The target is a class I SAM-dependent methyltransferase from Bacillaceae.

Target sequence: MAKLFASFYDTLMSPLEKRWIAHVRKNIISGLEGKILEIGAGTGANYPYYSKGKVDRLVSIEPNPYMLEQAQEQAEKNGLQVEFHKGMAESLPFSDGEFDTVVATLVLCSVEEPRQVFKEMKRVCKKGGRIVLFEHVRTESKSLAALQDFLTPAWKRLCDGCHLNRDTGRYMRESGIEMTREKKYFKGIFVEYEGKA

Starting minibinder sequence: NDLEIMMMKMMEMMKKMKKVTDENGNEYVALEFGDEVIYMNFDNGDVYVGPDDDDDVADVSDEDKLIFVWIVMGAPAPQ

Structure prediction before any mutation:
Amino acid sequence: MAKLFASFYDTLMSPLEKRWIAHVRKNIISGLEGKILEIGAGTGANYPYYSKGKVDRLVSIEPNPYMLEQAQEQAEKNGLQVEFHKGMAESLPFSDGEFDTVVATLVLCSVEEPRQVFKEMKRVCKKGGRIVLFEHVRTESKSLAALQDFLTPAWKRLCDGCHLNRDTGRYMRESGIEMTREKKYFKGIFVEYEGKA
Amino acid sequence: NDLEIMMMKMMEMMKKMKKVTDENGNEYVALEFGDEVIYMNFDNGDVYVGPDDDDDVADVSDEDKLIFVWIVMGAPAPQ
């Protein structure tokens, strides 16, 4: 079953990415500036949207070497200079306050230690710097949450490692990051968060 | 086999989806879940929960059914 579902992944996901997610990425990413750390760059889905004139330094960290290879190809395709690091977000190999902006899109649901990741994001982001997130999170709607809970066991078996019921907003607040902007989609199933480190 | 049973339940649920257009022309994909109907507008991200509404009803494409599921569940990360 997981093999059958995975064999249709690109075909099934392309409509959602094209219809909606890519537009959200463009709006978020095009406004980022300065020294930027992107956590979990994956295959480089955000790279088309960085504004080269606004970006002083772009660093991407990704634990998967296959993803890193594809991200390098995507950066070249877009003429974008990216410093690549193989590593885990729970222990970022960067100095305190090194970045103006830290960004993560659709990655925090799959990290093993979310509280530690938020601690590291705050650490490497300069004081008063931007932490910008777009994530699939646990909805506040009781009816939608019940639907999510009904579907989650099947989904976990098919795509091991993704936690649909993660409360990213709470982790952000608990880490001491000052939330300055929140935009919810579909009663909070997807949320944009922005905060100050 | 528990995984196959769960997948079949999801597919049966997708068969119950319908497209609903309200009096203002807003389009929703609607899913009956328990005693309620969940209405989702993919264009603006609005979600409503309420009783069955007999406004204009149409068939839902397979693509829109999958989009509904993906929005609720989130995309699995590529391996």
């Amino acid at each position: 079953m997981a093999k059958l579902f995975a064999s249709f992944y690109d075909t099934l996901m392309s409509p959602l990415e094209k219809r909606w997610i890519a537009h959200v990425r463009k709006n978020i990413i095009s406004g980022l500036e300065g020294k930027i750390l992107e956590i979990g760059a994956g295959t480089g889905a955000n790279y088309p949207y960085y504004s080269k004139g606004k970006v002083d330094r772009l660093v991407s960290i990704e634990p998967n070497p296959y993803m890193l290879e594809q991200a390098q190809e995507q950066a070249e395709k877009n003429g974008l200079q990216v410093e690549f690091h193989k590593g885990m977000a729970e222990s970022l190999p960067f100095s305190d306050g090194e970045f103006d902006t830290v960004v993560a899109t659709l990655v925090l649901c799959s990290v093993e230690e979310p509280r530690q990741v938020f601690k590291e994001m705050k650490r490497v982001c300069k004081k008063g710097g931007r932490i910008v997130l777009f994530e699939h999170v646990r909805t506040e709607s009781k009816s939608l949450a019940a639907l999510q809970d009904f579907l989650t066991p099947a989904w976990k078996r098919l795509c091991d490692g993704c936690h649909l019921n993660r409360d990213t907003g709470r982790y952000m607040r608990e880490s001491g990051i000052e939330m300055t902007r929140e935009k919810k989609y579909f009663k909070g199933i997807f949320v944009e968060y922005e905060g100050k480190a | 086999n528990d995984l196959e049973i769960m997948m079949m339940k999801m597919m049966e649920m997708m068969k119950k989806m319908k497209k609903v257009t309200d009096e203002n022309g807003n389009e929703y994909v609607a899913l009956e879940f328990g005693d309620e109907v969940i209405y989702m507008n993919f264009d603006n991200g609005d979600v409503y929960v309420g009783p069955d509404d007999d406004d204009d009803v149409a068939d839902v494409s397979d693509e829109d059914k999958l989009i509904f599921v993906w929005i609720v569940m989130g995309a699995p990360a590529p391996q």

Every structure and binding outcome here is computed, and none is measured.

The binder's Ile71 rests on target Leu16 and Phe186, and its Met73 on target Leu151 and Trp155. What does I71F+M73W do to binding? Predicted binding is reduced, so the starting design remains our baseline. No reliable bound structure emerges; two aromatic rings may overcrowd this part of the second helix.

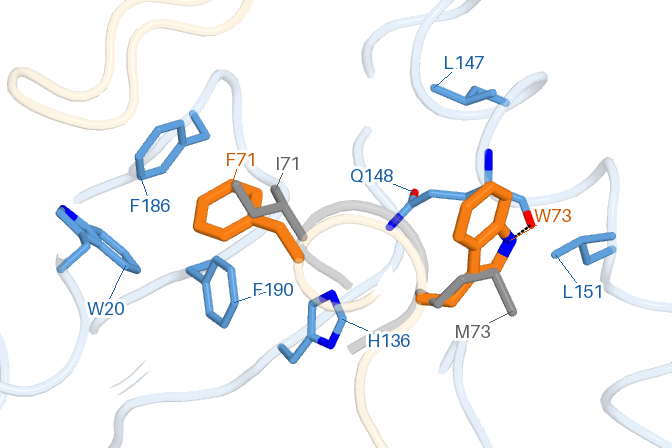
I71F+M73W near target Leu151 and Phe186, with old side chains gray, new ones orange and target residues blue. These views use one predicted model apiece and draw its polar contacts as dashes; the text follows the consensus of the predictions, so the two can differ.

Binder Leu31 touches target Leu147; likewise Val49 meets Ser143, Ile67 meets Pro15 and Leu16, and Pro76 meets Tyr9, Trp155 and Cys159. Which way does affinity move with L31I+V49T+I67W+P76Y? Downward, in the prediction. The mutant cannot be placed with confidence, leaving the cause open.

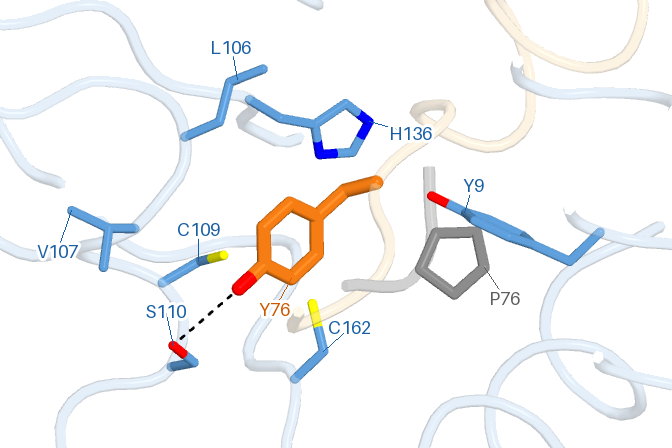
P76Y near target Tyr9, Leu106 and His136.

Binder Leu31 and Phe33 share target Leu147, and the ring also covers target Ala146 and Phe150. How does predicted affinity change with L31A+F33Y? It falls. Tyrosine keeps the ring's partners while alanine loses steady contact, so the shorter side chain is the likelier cost.

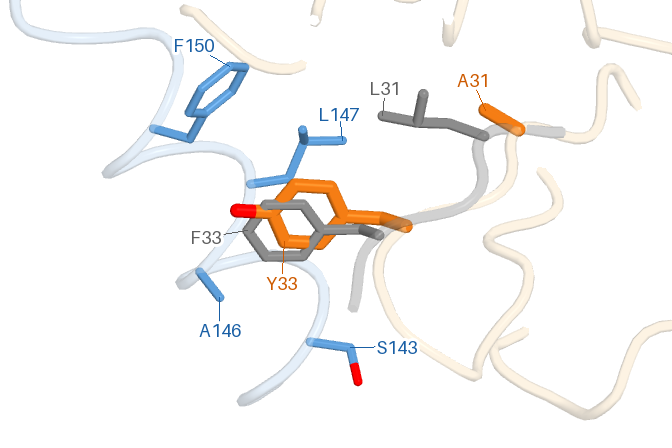
L31A+F33Y beside target Ala146, Leu147 and Phe150.

Binder Gly45, in the fourth strand, hydrogen-bonds backbone to backbone with target Phe186, while binder Trp70 lies against target Leu12, Met13, Leu16 and Trp155. What follows for binding from G45A+W70M? Predicted binding is greatly enhanced, and this becomes the baseline. Ala45 keeps the bond and adds packing against target Trp20, Tyr185 and Phe186. Met70 retains the old partners except Trp155. A methyl group may fill an aromatic hollow while flexible methionine fits more easily than a rigid ring, but neither mutation is tested alone.

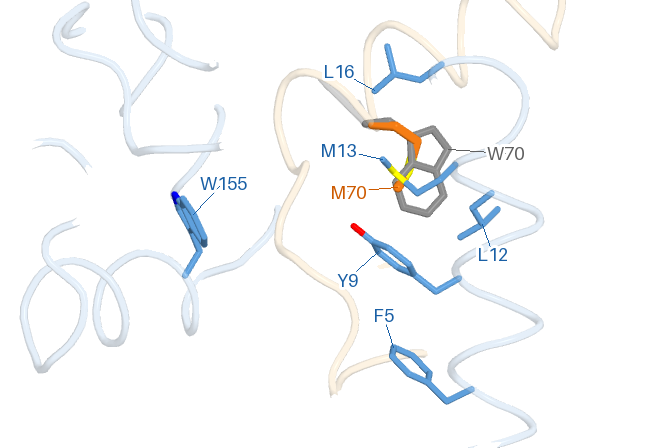
W70M among target Leu12, Met13, Leu16 and Trp155.

The binder's Val47 contacts target Leu144, Phe186 and Lys187, and its Ile67 target Pro15, Leu16 and Arg19. Where does V47I+I67L send affinity? The prediction points downward. Ile47 loses Lys187 and Leu67 loses Pro15, suggesting that shape matters here even among similar hydrophobic residues.

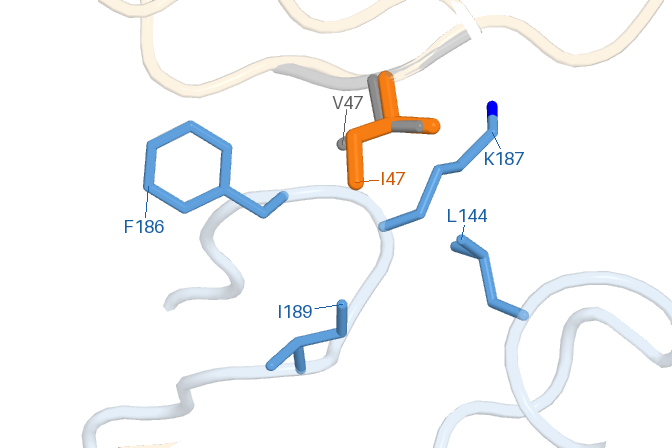
V47I beside target Leu144, Phe186 and Lys187.

Binder Met73 leans on target Leu151, and Ala77, in the binder's tail, on target Tyr9. What happens to predicted affinity with M73L+A77P? It holds about steady, and the baseline stays. Leu73 adds target Tyr9 and Thr152 while Pro77 only grazes Tyr9, so gain and loss may cancel.

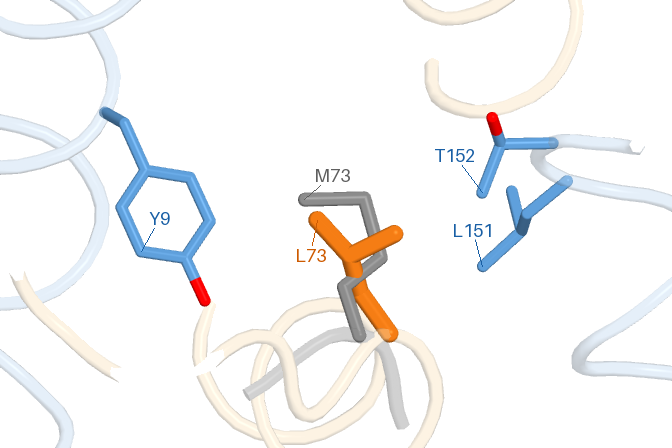
M73L with target Tyr9, Leu151 and Thr152.

Binder Ala45 sits among target Trp20, Tyr185 and Phe186; binder Ala75 touches target Trp155 and bonds through its backbone to target Tyr9. How does binding fare with A45I+A75N? It is predicted to be greatly reduced. Ile45 loses Trp20 and the backbone bond to Phe186, and Asn75 trades its partners for target Leu106. The branched isoleucine plausibly pushes the backbones apart.

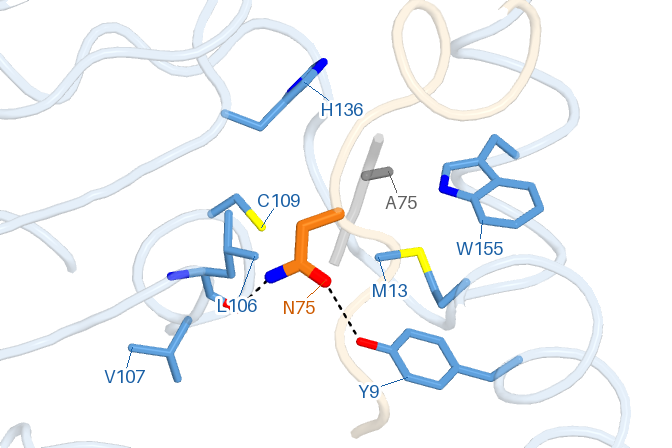
A75N near target Tyr9, Leu106 and Trp155.

Binder Glu36 hydrogen-bonds to target Ser143, and Ala45 occupies that same aromatic hollow. In which direction does E36Y+A45V move affinity? Downward, as computed. Val45 keeps alanine's contacts, whereas Tyr36 merely brushes Ser143. The missing hydrogen bond may be responsible, though valine could also fit too tightly.

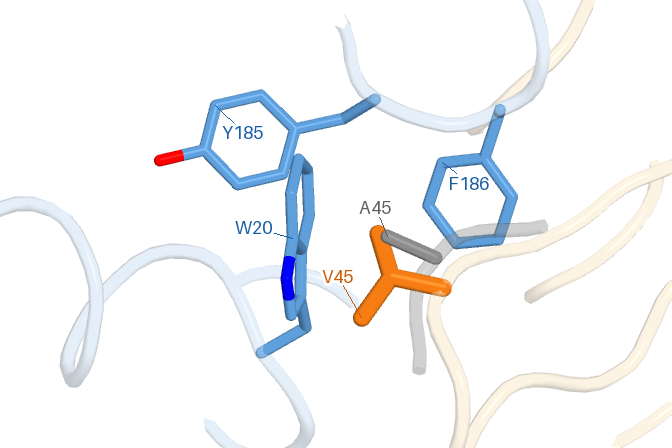
A45V against target Trp20, Tyr185 and Phe186.

Met13, in the binder's first helix, meets target Leu147 and Leu151, and the binder's loop residue Phe42 meets target Arg19. What change in predicted affinity comes with M13I+F42I? It falls steeply. Ile13 touches target Phe150 instead, and Ile42 offers Arg19 only a backbone hydrogen bond. Binder Asp43 also loses its salt bridge to Arg19, so both packing and charge pairing probably suffer.

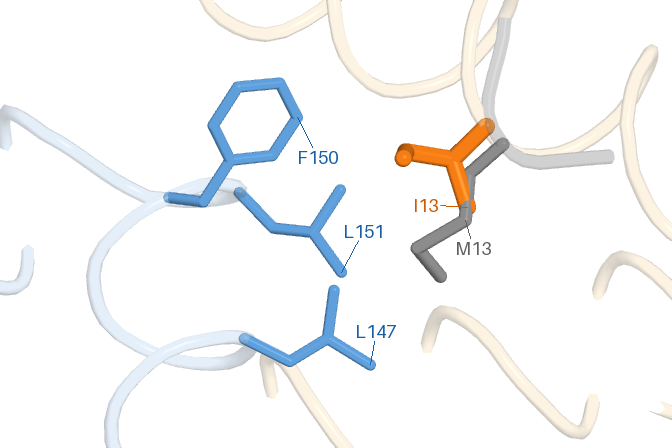
M13I beside target Leu147, Phe150 and Leu151.

Binder Lys9 contacts target Leu151 and Phe150, hydrogen-bonding to the latter's backbone. Binder Phe42 and Ile67 both touch target Arg19, and Ala45 fills its hollow. What is the consequence of K9M+F42L+A45D+I67S? Much weaker predicted binding. Met9 loses the hydrogen bond, Asp45 loses target Trp20, and Ser67 scarcely reaches target Pro15. Putting polar groups against largely nonpolar surfaces is a likely cost.

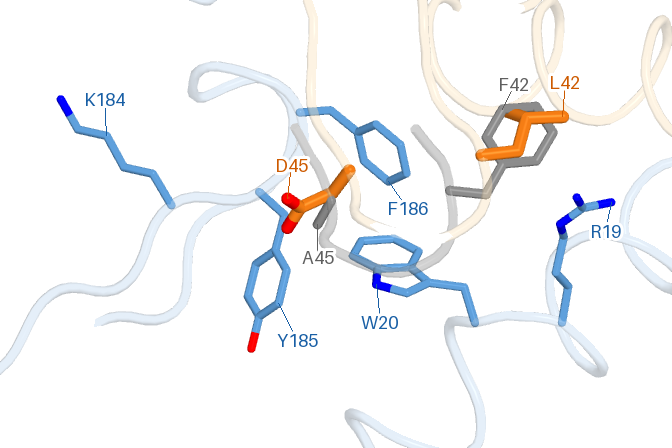
F42L+A45D near target Arg19, Trp20 and Phe186.

Binder Phe42 lies along target Arg19, and binder Ile71 against target Leu16 and Phe186. Which way does affinity go with F42R+I71M? Far downward, by prediction. Met71 keeps both partners, but Arg42 brings a positive charge close to Arg19, and binder Asp43's salt bridge disappears. Repulsion is a reasonable suspect.

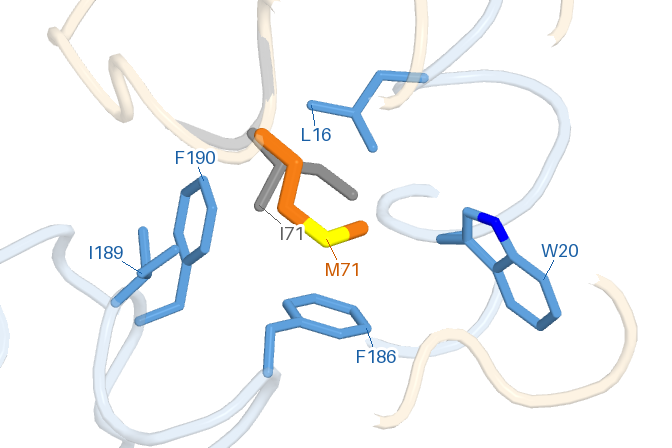
I71M among target Leu16, Phe186 and Phe190.

Binder Met6 grazes target Leu151, which binder Met73 contacts more fully. The binder's Phe42 meets target Arg19, and its Ala75 target Tyr9 and Trp155. How does predicted affinity respond to M6L+F42L+M73L+A75P? It rises, and all four mutations join the baseline. Leu6 reaches target Trp155 and Leu158, Leu73 adds packing and a backbone hydrogen bond with Trp155, and Pro75 settles against target Leu106 and His136. Leu42 makes only light contact. Better packing around Trp155 and a stiffer tail may explain the gain, though M73L earlier brought none alongside A77P.

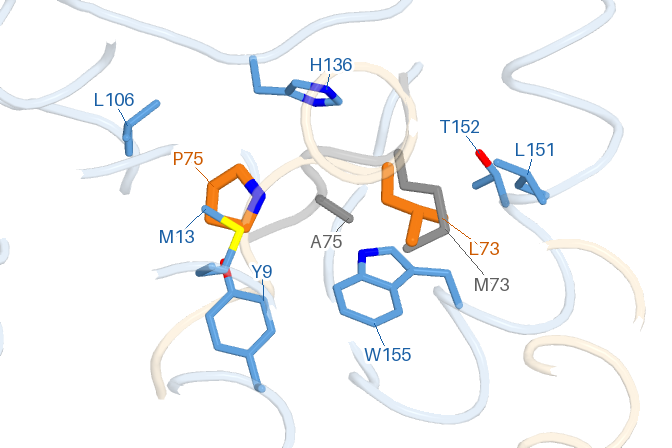
M73L+A75P with target Leu106, His136, Leu151 and Trp155.

Binder Val60, in a loop, has no lasting target contact, while binder Ala77 now touches target Ser110 and Gly161. What does V60A+A77P mean for binding? Predicted binding is essentially unaltered, and neither mutation is kept. Ala60 stays out of contact and Pro77 shifts to target Phe5 and Trp155, apparently an even exchange.

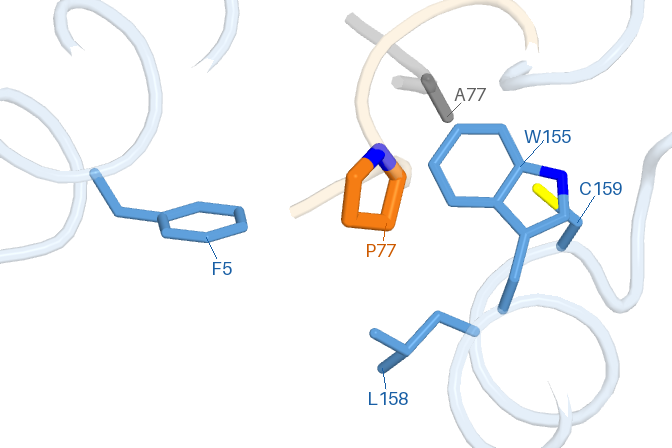
A77P near target Phe5 and Trp155, with the old binder laid onto the new pose.

Binder Phe33 covers target Ala146, Leu147 and Phe150, and binder Ala45 bonds to target Phe186. In the binder's tail, Pro75 touches target Leu106 and His136, and Pro78 target Met67. Where does affinity head with F33L+A45L+P75H+P78S? Sharply downward, in the model. Leu33 keeps only Leu147, Leu45 loses the backbone bond, and Ser78 makes faint contact, although His75 stays engaged. A lost ring and a crowded hollow could both contribute.

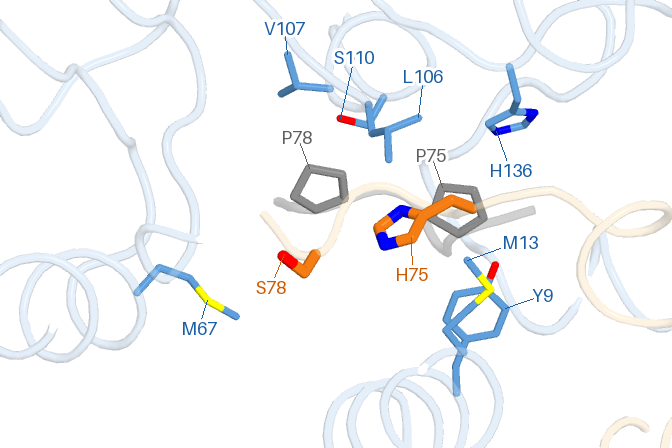
P75H+P78S near target Met67, Leu106 and His136.

The binder's Val47 rests on target Leu144, Phe186 and Lys187, and its Ile67 on target Pro15, Leu16 and Arg19. What becomes of predicted affinity with V47W+I67D? It drops a long way. Trp47 finds no new partners. Asp67 gives up its packing for a salt bridge to Arg19, while binder Asp43 loses its own. The mutant seems to sacrifice hydrophobic contact just to relocate a charge pair.

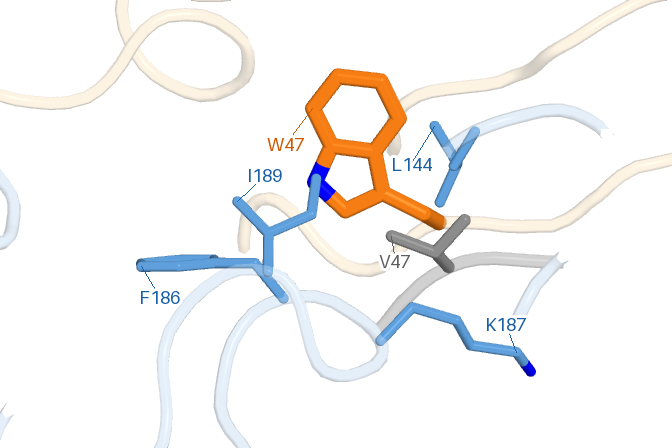
V47W beside target Leu144, Phe186 and Lys187.

Binder Ile38 touches target Leu144 and Leu147; likewise Asp43 pairs with Arg19, Leu73 meets Leu151 and Trp155, and Gln79 skims Pro63. What is the effect on binding of I38Y+D43N+L73Y+Q79K? A large predicted reduction. Both tyrosines add hydrogen bonds to the target's backbone, but Asn43 replaces the salt bridge with a hydrogen bond. The lost charge or the extra bulk may outweigh the new bonds.

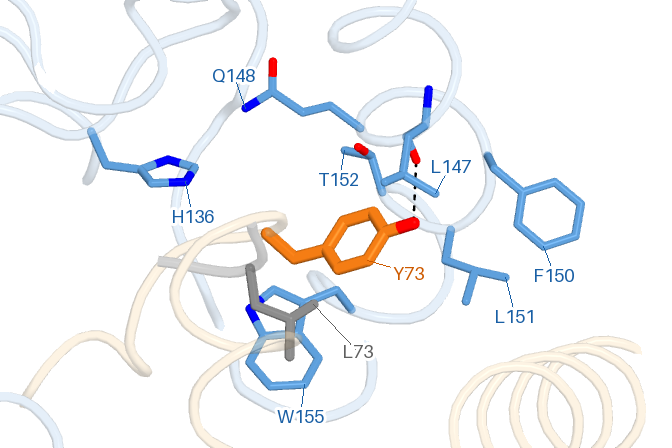
L73Y among target Leu147, Gln148, Leu151 and Trp155.

Along the binder's first helix, Asp2 forms a salt bridge with target Arg157, Leu6 touches target Trp155 and Leu158, and Lys9 bonds to target Phe150, which binder Phe33 also covers. Which direction does affinity take with D2F+L6I+K9W+F33V? Steeply downward, as modelled. The salt bridge and hydrogen bond vanish, Val33 loses steady contact, and binder Met13 leaves target Leu147, Phe150 and Leu151. Uncovering that hydrophobic patch is probably costly.

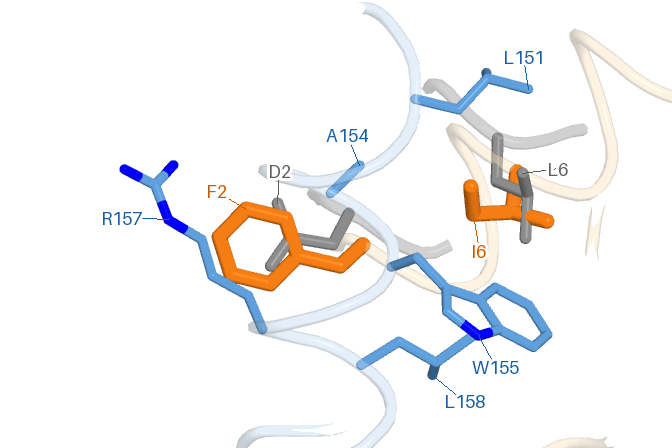
D2F+L6I near target Trp155, Arg157 and Leu158.

Binder Glu12 just reaches target Phe150, and binder Ala77 contacts target Ser110 and Gly161. How does E12M+A77P change predicted affinity? It rises, making this the baseline. Met12 still only brushes Phe150, Pro77 moves onto target Trp155, and the binder's Leu3, Leu6 and Leu73 gain packing while its Asp2 loses the salt bridge. Since earlier mutants carrying A77P changed little, E12M or the combination may matter, but the contacts do not settle why.

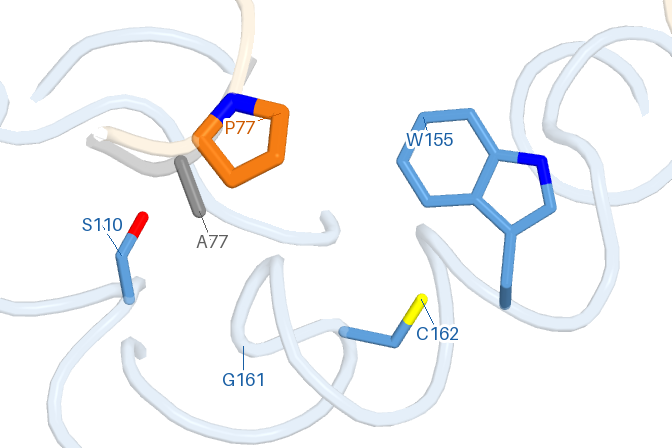
A77P with target Ser110, Trp155 and Gly161.

The best design overall carries M6L+E12M+F42L+G45A+W70M+M73L+A75P+A77P. It has a confidently modelled interface and is predicted to bind far better than the start.

Final sequence: NDLEILMMKMMMMMKKMKKVTDENGNEYVALEFGDEVIYMNLDNADVYVGPDDDDDVADVSDEDKLIFVMIVLGPPPPQ

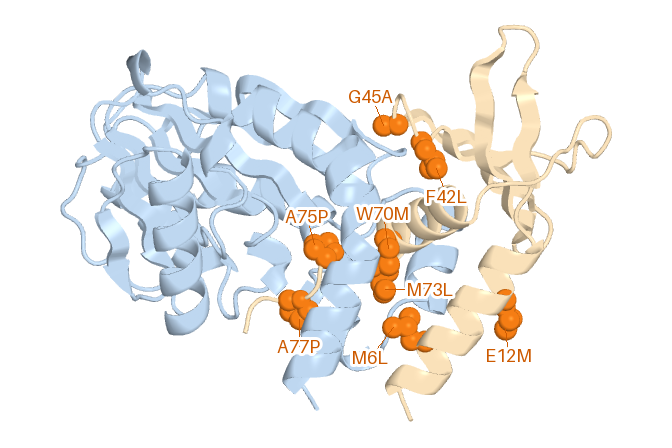
The whole final complex, with the target pale blue, the binder pale orange and side chains that differ from the start as orange spheres.

So what does this target want from a binder? The predictions favor closely fitted hydrophobic side chains with a few polar anchors, although mutations made in groups leave each preference an inference. At binder position 45 they favor alanine, small enough to sit against target Trp20, Tyr185 and Phe186 while preserving the backbone hydrogen bond, with valine nearby at 47. Binder Ile67, Met70 and Ile71 supply nonaromatic packing around target Leu16, and binder Met13, Leu31 and Phe33 cover the patch around target Leu147. Leucines at binder positions 6 and 73 suit target Leu151, and prolines at 75 and 77 lay the tail against target His136 and Trp155.

The favored polar anchors are binder Asp43 with target Arg19, binder Glu36 with target Ser143, and binder Lys9 with the backbone of target Phe150. On the binder, the predictions argue against anything larger than alanine at 45, polar residues at 67, a positive charge at 42, removing the ring at 33, and adding aromatic bulk at 47, 67, 71 or 73.